# Reshaping a minibinder for an iron-sulfur domain

Our starting design was a helical minibinder of 86 residues, set against a 2Fe-2S iron-sulfur cluster binding domain-containing protein from a Saprospiraceae bacterium. Every structure and binding outcome here was predicted by computer, not measured.

Target sequence: MIQINIHSDSDVKSLEIPNDIGINLMELLKAEAYETIEGTCGGMALCATCHVKVTDSIPSLSEPSNDELDMLETLPFIYYESRLACQIKLNEDIQQLNIEIIKN

Starting binder: SILNEIDDEIEREVERLMKRKGMEFMKDALPIAREVVRRFKERGGSGDEDEEVEEILDELGLSDEDRRKVRFLLLLMAHMARKRRQ

Backbone model:
């Protein structure tokens, strides 16, 4: 089970999800009805609209790939915690994930 | 290691990117990232890059937040160095 805490504006949603269903964070956020994504990029690092901050994780996440960094550089603002949600796979390596939704 | 290819030009390019992307809150971390690169090169720049960087960050006595900022700047510098290599 993965513990996920999602912050959006003043709201916090805490979820516990199975680690073996094979989804990424963008897919979870869409299933939870967050309107962070207007279009679907299909997880090919083309989703500039799936920008989130990963404020904490257990264990630490892998560093963004070069493709992810290129896409992040297209955004109007970047944080040191910035990730594209479609690039974060919710697998058995993750125990806990704290996320902040970025709105434009 | 790609860190050996980071020079003053790459560092200035990261600084320009920081200004364009509203990352001024990290401006104090840039000199620290430069120092990490300098110390990495002094050590010969061999071995496990991640382990060497973590040892240098330990030597600098950074807060957890500052370590994350510095790691992100190093990531950007490495990324720009890789793009320049192409």
């Amino acid at each position: 089970m993965i513990q996920i805490n999602i912050h959006s504006d003043s709201d916090v949603k805490s979820l516990e999800i199975p680690n073996d269903i094979g989804i990424n964070l963008m897919e979870l956020l869409k299933a939870e009805a967050y309107e962070t994504i207007e279009g679907t990029c299909g997880g090919m690092a083309l989703c500039a609209t799936c920008h989130v901050k990963v404020t904490d994780s257990i264990p630490s996440l892998s560093e963004p790939s070069n493709d992810e960094l290129d896409m992040l550089e297209t955004l109007p603002f970047i944080y040191y915690e910035s990730r594209l949600a479609c690039q974060i796979k919710l697998n058995e390596d993750i125990q806990q994930l704290n996320i902040e939704i970025i709105k434009n | 290691s790609i860190l050996n290819e980071i020079d003053d030009e790459i560092e200035r390019e990261v600084e320009r990117l920081m200004k364009r992307k509203g990352m001024e809150f990290m401006k104090d971390a840039l000199p620290i990232a430069r120092e990490v690169v300098r110390r990495f090169k002094e050590r010969g720049g061999s071995g496990d890059e991640d382990e060497e960087v973590e040892e240098i960050l330990d030597e600098l006595g950074l807060s957890d937040e500052d370590r994350r900022k510095v790691r992100f700047l190093l990531l950007l510098m490495a990324h720009m160095a890789r793009k320049r290599r192409q």

Let's see how it sat. The binder's Lys21, in helix 1, and Met23, Phe25 and Met26, in the following loop, lay along the target from Glu73 to Tyr80. From binder helix 4, Arg68, Lys69 and Phe72 also gathered around the target's Tyr80. Farther along that helix, Leu75 met the target's Pro64 and Leu69, while His79 and Lys83 faced a target helix bearing Asn66, Asp70 and Glu73.

Each step mutated the best binder so far, which we'll call the reference.

## 1. K27A

We begin in binder helix 2, where Lys27, which had no lasting contact with the target, became alanine. Following K27A, predicted affinity was roughly maintained, and the reference stood. Alanine made no contact either, so the long, charged side chain seemed dispensable.

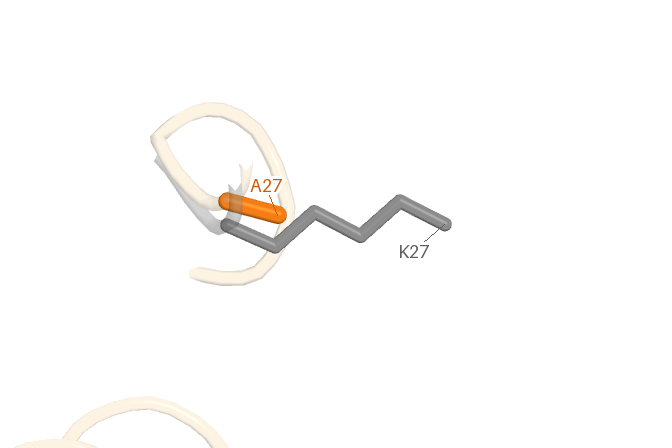
K27A, with no target residue near enough to draw; close-ups show old side chains in gray, new ones in orange and target residues in blue. In every panel, a dashed line is a polar contact in that particular model; the text follows the consensus of the predictions, so the two can differ.

## 2. V14M and D64R

Next, the binder's Val14 in helix 1 became methionine, and Asp64 in helix 4 became arginine. Neither had steadily touched the target. The variant was expected to bind more tightly than the reference, and both mutations were carried forward.

Arg64 formed a salt bridge with the target's Asp56, Met14 found no partner, and binder Lys21 stopped packing against target Glu73. Replacing a negative charge near an acidic residue plausibly helped, but neither mutation was tried alone.

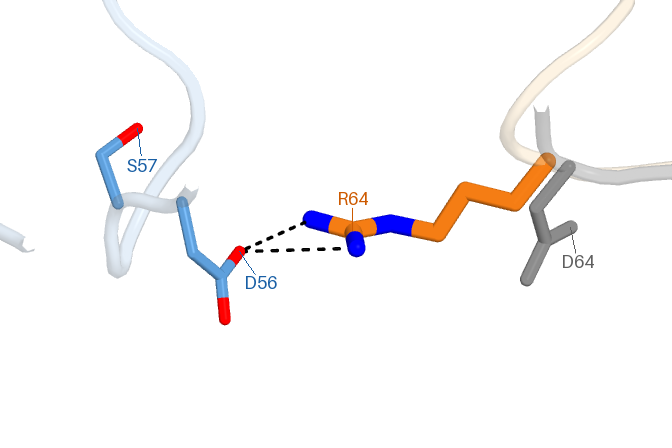
D64R beside the target's Asp56 and Ser57.

## 3. R12D

This step reversed the charge of binder Arg12, a helix 1 residue outside the interface. With R12D, the modelled complex stayed about as stable as before, and the mutation was not kept. Aspartate also stayed clear of the target, probably explaining the indifference.

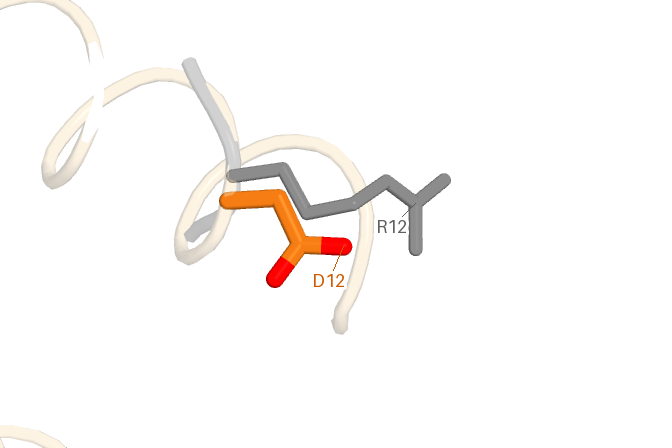
R12D, with no target residue within drawing distance.

## 4. R68P and L75K

In binder helix 4, Arg68 had hydrogen-bonded to the backbone of target Val54 and Thr55 and leaned on Tyr80, while binder Leu75 had rested against target Pro64 and Leu69. When it came to R68P with L75K, predicted binding got much worse, and the pair was dropped.

No reliable bound arrangement emerged. Proline tends to break helices, and lysine brought charge to a hydrophobic contact, so either could have been responsible.

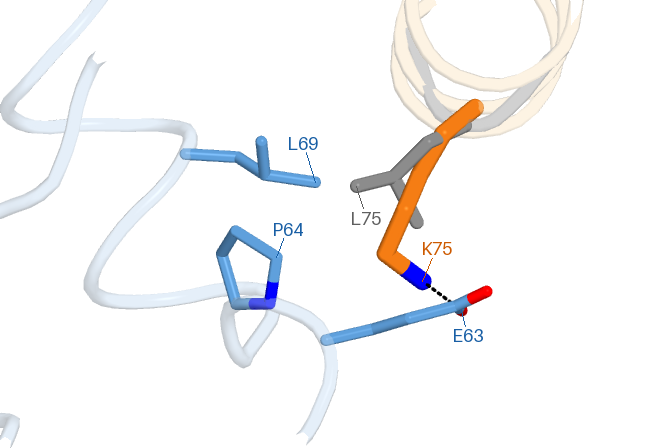
L75K among the target's Glu63, Pro64 and Leu69.

## 5. G22L

Gly22, in the binder's loop, had only grazed target Phe77 before becoming leucine. By the model's reckoning, G22L was a weaker binder than the reference, which remained in place.

Leucine gained no steady contact. Although binder Leu76 now met target Glu73, binder Lys21 lost its hydrogen bonds to the backbone of target Leu75 and Ile78, and its packing against Ile78. Glycine may have allowed a turn that positioned its neighbour.

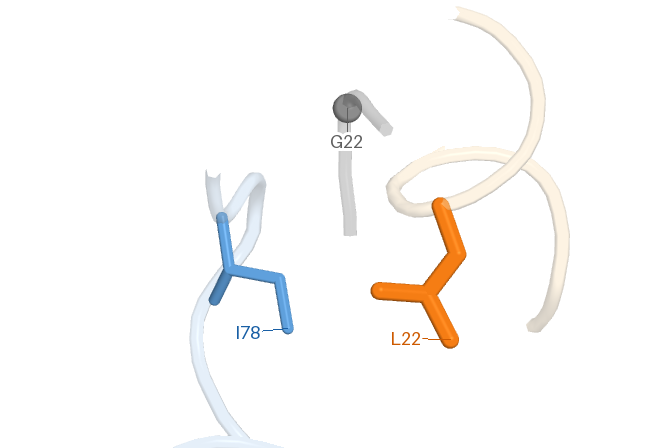
G22L near target Ile78, with the old binder superimposed on the new pose.

## 6. L75Y and L76Y

Here two leucines in binder helix 4 became tyrosines. Leu75 had sat against target Pro64 and Leu69, and its neighbour Leu76 had just brushed target Leu69 and Glu73. After these mutations, the binder was predicted to hold on far more loosely than the reference, and neither was kept.

Its placement became uncertain. Two bulky rings with polar tips may have crowded this surface, though their effects could not be separated.

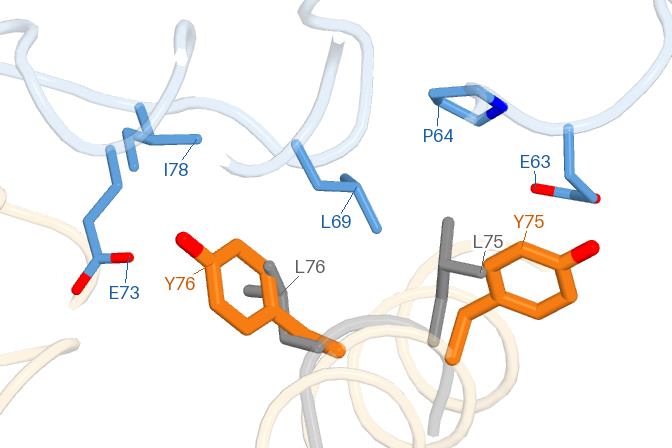
L75Y and L76Y with target Glu63, Pro64, Leu69, Glu73 and Ile78.

## 7. M26L

Back in the binder's loop, Met26, which lay against target Tyr80, became leucine. Following M26L, computed affinity decreased sharply, so methionine stayed. There was no trustworthy pose to inspect, but branched leucine perhaps could not fit beside the ring as slender, flexible methionine had. Similar hydrophobicity need not mean a similar fit.

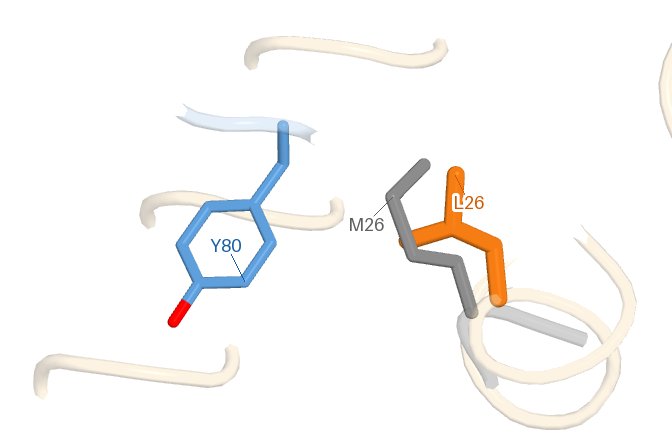
M26L next to the target's Tyr80.

## 8. H79N and K83H

In binder helix 4, His79 had hydrogen-bonded to target Asn66 and Asp70 and packed against Asn66 and Leu69. Binder Lys83 had formed salt bridges with target Asp70 and Glu73. The variant carrying H79N and K83H was expected to bind far less tightly than the reference and was discarded.

It could not be placed with confidence. Asparagine offers less packing surface than histidine, and histidine is shorter than lysine and mostly uncharged, so both mutations could have loosened the grip on this acidic patch.

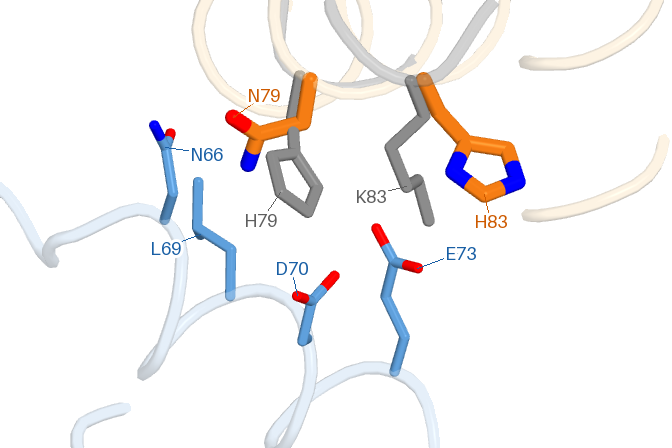
H79N and K83H overlaid on the earlier pose, with target Asn66, Leu69, Asp70 and Glu73.

## 9. G22L and R68N

The binder's loop mutation G22L returned, now with R68N in helix 4. Glycine had skimmed target Phe77, and arginine had engaged target Val54, Thr55 and Tyr80. Owing to this pair, the modelled complex weakened greatly, and the reference stood.

No dependable pose remained. Since G22L alone had cost less, R68N probably added to the damage, asparagine being too short to reproduce arginine's reach.

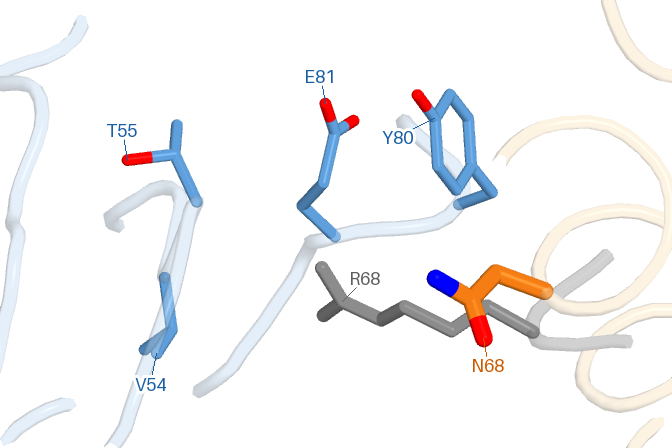
R68N with the target's Val54, Thr55, Tyr80 and Glu81.

## 10. H79R

This time binder His79 alone changed, putting arginine where the ring had met target Asn66, Leu69 and Asp70. As for H79R, predicted binding got much worse, and histidine was retained.

The model settled on no convincing complex. A positive charge might look attractive near aspartate, but this site seemed to need histidine's compact combination of packing and hydrogen bonding.

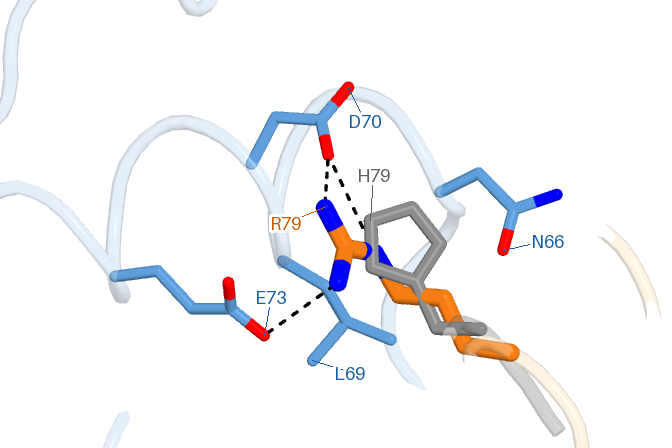
H79R facing target Asn66, Leu69, Asp70 and Glu73.

## 11. M23W

Met23, a binder loop residue resting on target Ile78, became tryptophan. In the model's estimation, M23W made a weaker binder than the reference, and it was set aside.

Tryptophan touched target Phe77 and Ile78, and binder Phe25 also reached Ile78. However, binder Lys21 lost both its backbone hydrogen bond and its packing with that isoleucine. As in step 5, disturbing the lysine may have outweighed the added contacts.

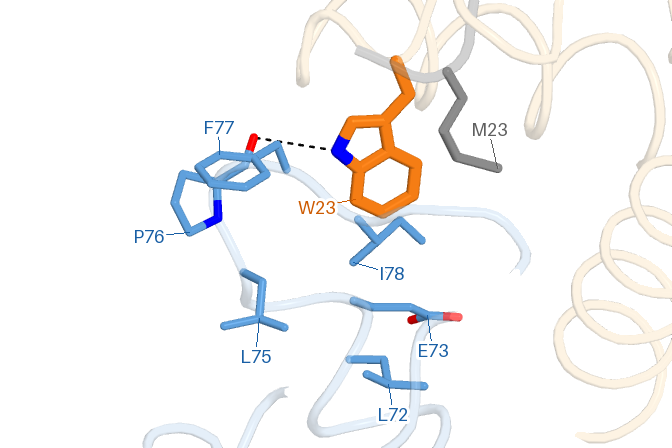
M23W with target residues including Pro76, Phe77 and Ile78.

## 12. R64K

Now lysine replaced binder Arg64, the helix 4 partner of target Asp56. After R64K, the binder was predicted to hold on about as tightly as the reference, which kept its arginine.

The salt bridge disappeared, while binder Arg68 picked up contact with target Glu81. So the bridge itself appeared optional, and the gain in step 2 may have come from removing aspartate, from positive charge generally, or from V14M.

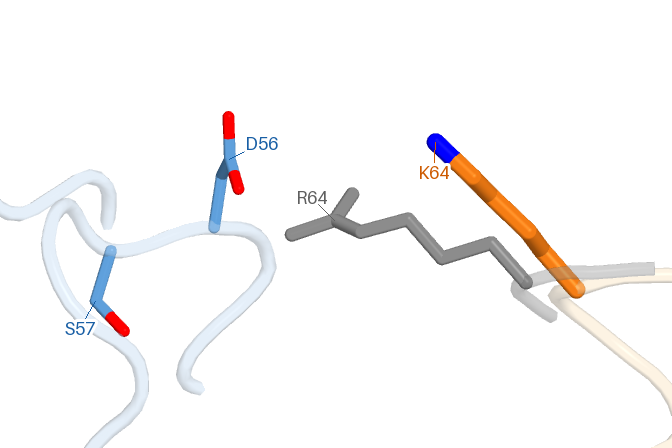
R64K near the target's Asp56 and Ser57.

## 13. K21F

Lys21, in binder helix 1, had hydrogen-bonded to the backbone of target Glu73, Leu75 and Ile78 and packed against the latter two. Following K21F, predicted affinity fell steeply, and the mutation was rejected.

The binding geometry was left unresolved. Phenylalanine's side chain cannot donate hydrogen bonds, which likely cost the binder an anchor on the target's backbone.

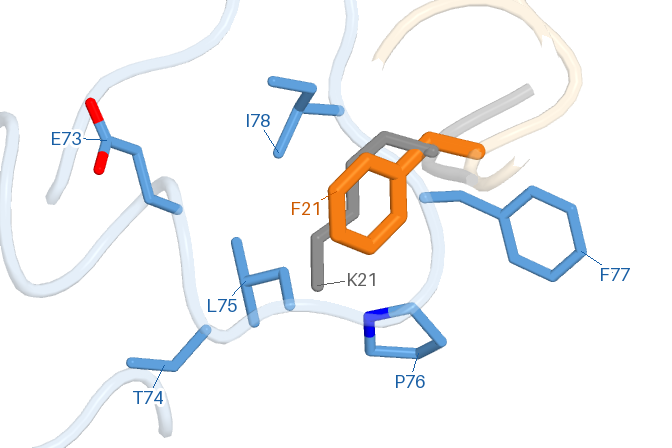
K21F along the target stretch from Glu73 to Ile78.

## 14. R82S

Arg82, in binder helix 4, had made only glancing contact with target Asn66 before becoming serine. The R82S variant was expected to bind about as well as the reference and was not adopted. Serine had no steady partner, suggesting that this peripheral contact contributed little.

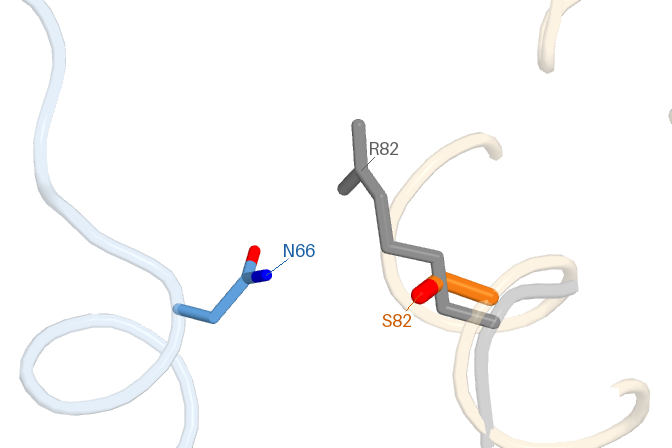
R82S near the target's Asn66.

## 15. E65L

In the reference, Glu65 of binder helix 4 both hydrogen-bonded to and packed against target Tyr80. Owing to E65L, the computed complex weakened, so glutamate stayed. Leucine preserved the packing but lost the hydrogen bond, which suggested that the tyrosine benefited from a polar partner here.

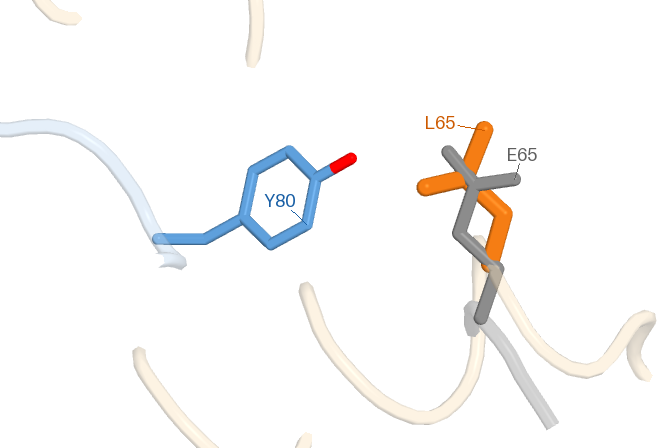
E65L beside the target's Tyr80.

## 16. L76F

We return to binder Leu76 in helix 4, which had scarcely reached target Leu69 and Glu73 and now became phenylalanine. When it came to L76F, predicted binding got better, and this variant became the reference.

The ring packed against both target residues, and binder Lys21 regained its packing with Glu73. Phenylalanine probably filled space that leucine had left open. The trouble in step 6 may therefore have come from L75Y, or from the extra hydroxyl at position 76.

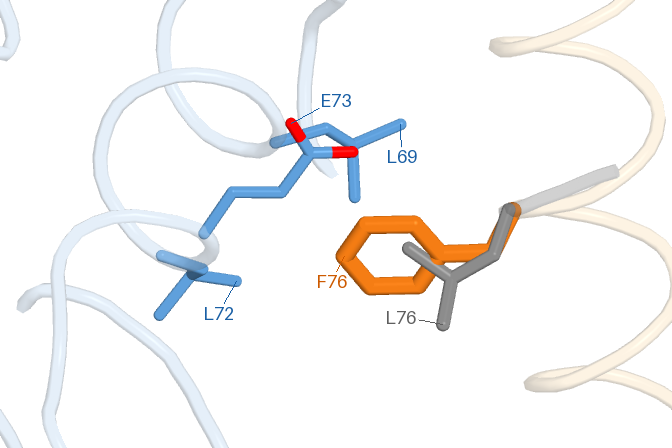
L76F with target Leu69, Leu72 and Glu73.

## 17. K21F

K21F was then tried in the binder carrying Phe76, where Lys21 had hydrogen-bonded to the backbone of target Glu73, Leu75 and Ile78. By the model's reckoning, the variant was a weaker binder than the reference, and lysine stayed.

The loss was smaller than in step 13. Phe21 lay against target Pro76, Phe77 and Ile78, binder Arg20 bonded to the backbone of target Glu73, and binder Phe76 reached target Ile78. These contacts apparently compensated only partly for lysine's hydrogen bonds.

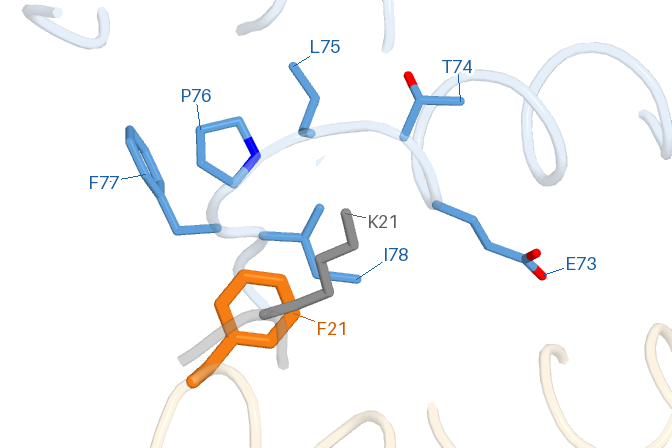
K21F with target residues including Glu73, Pro76, Phe77 and Ile78.

## 18. F25Y

Phe25, in the binder's loop, had been resting against target Tyr80, and mutation to tyrosine added just a hydroxyl. After F25Y, the binder was predicted to hold on far more tightly than the reference, which it replaced.

Tyr25 packed against target Tyr79 and Tyr80 and hydrogen-bonded to the latter's backbone, although binder Glu65 lost its packing there. The hydroxyl likely fastened an already well-placed ring.

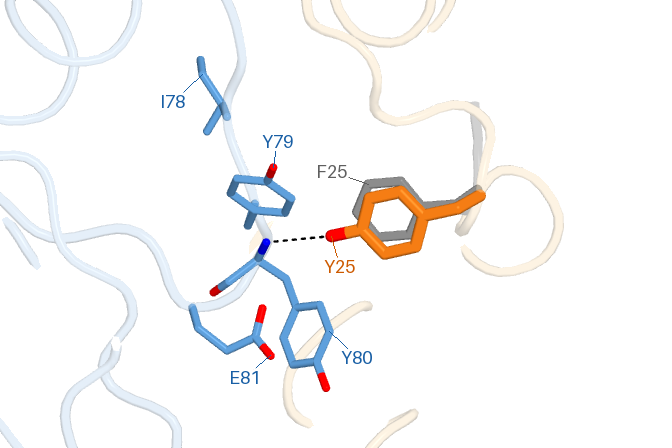
F25Y with the target's Ile78, Tyr79, Tyr80 and Glu81.

## 19. K69I and F72M

In binder helix 4, Lys69 became isoleucine and Phe72 became methionine. Both had touched target Tyr80, and the phenylalanine had also met target Ile78. Following these mutations, predicted affinity decreased, and neither was kept.

Both new residues still met the tyrosine, but Met72 missed target Ile78. Binder Glu65 and Phe76 gained packing with target Tyr80 and Ile78, respectively. Losing a ring that spanned both residues may have hurt, though K69I could equally have contributed.

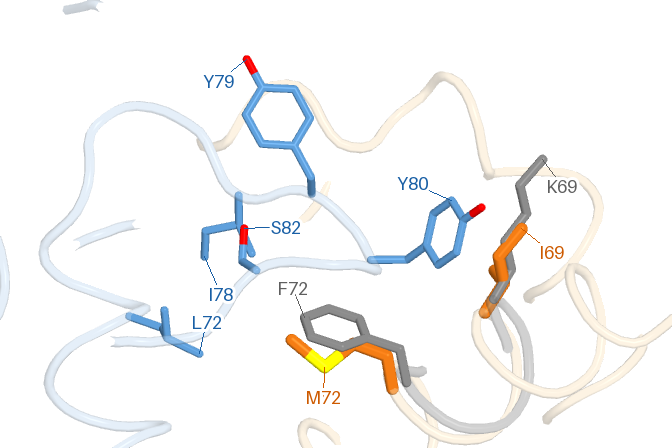
K69I and F72M with target Leu72, Ile78, Tyr79, Tyr80 and Ser82.

## What this target wanted

The best design came from step 18. It carried V14M, F25Y, D64R and L76F, had a confidently modelled interface, and was predicted to bind far better than the start.

Final binder: SILNEIDDEIEREMERLMKRKGMEYMKDALPIAREVVRRFKERGGSGDEDEEVEEILDELGLSREDRRKVRFLLLFMAHMARKRRQ

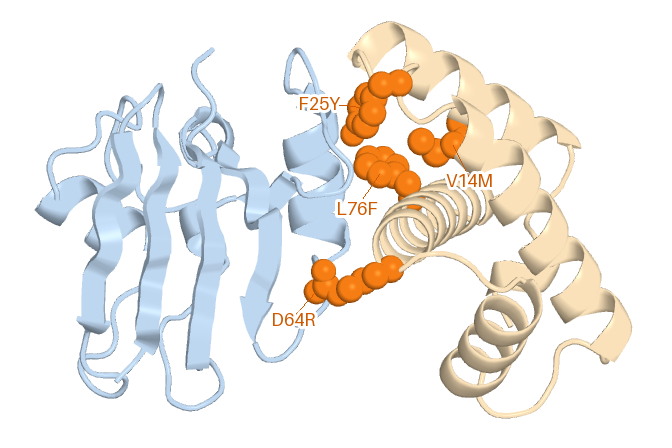
The final complex, with the target pale blue, the binder pale orange and side chains that differ from the start as orange spheres.

So what should we take away? The predictions favored surrounding the target's Ile78 and Tyr80 with well-fitted binder side chains: methionines at 23 and 26, tyrosine at 25, a polar Glu65, and the pair Lys69 and Phe72. They also favored hydrogen bonds to exposed target backbone, supplied by the binder's Lys21, Tyr25 and Arg68.

Around the target's Leu69, the preferred binder residues were hydrophobic Leu75 and Phe76, with His79 and Lys83 meeting the neighbouring acidic patch. Binder position 64 accepted arginine or lysine, and positions 12, 27 and 82 tolerated the mutations tried.

The predictions argued against adding bulk at binder positions 22 and 23, branching at 26, replacing His79, and trading hydrogen bonds for hydrophobic contact alone. They favored filling loose space and adding a hydrogen bond while the existing anchors stayed in place.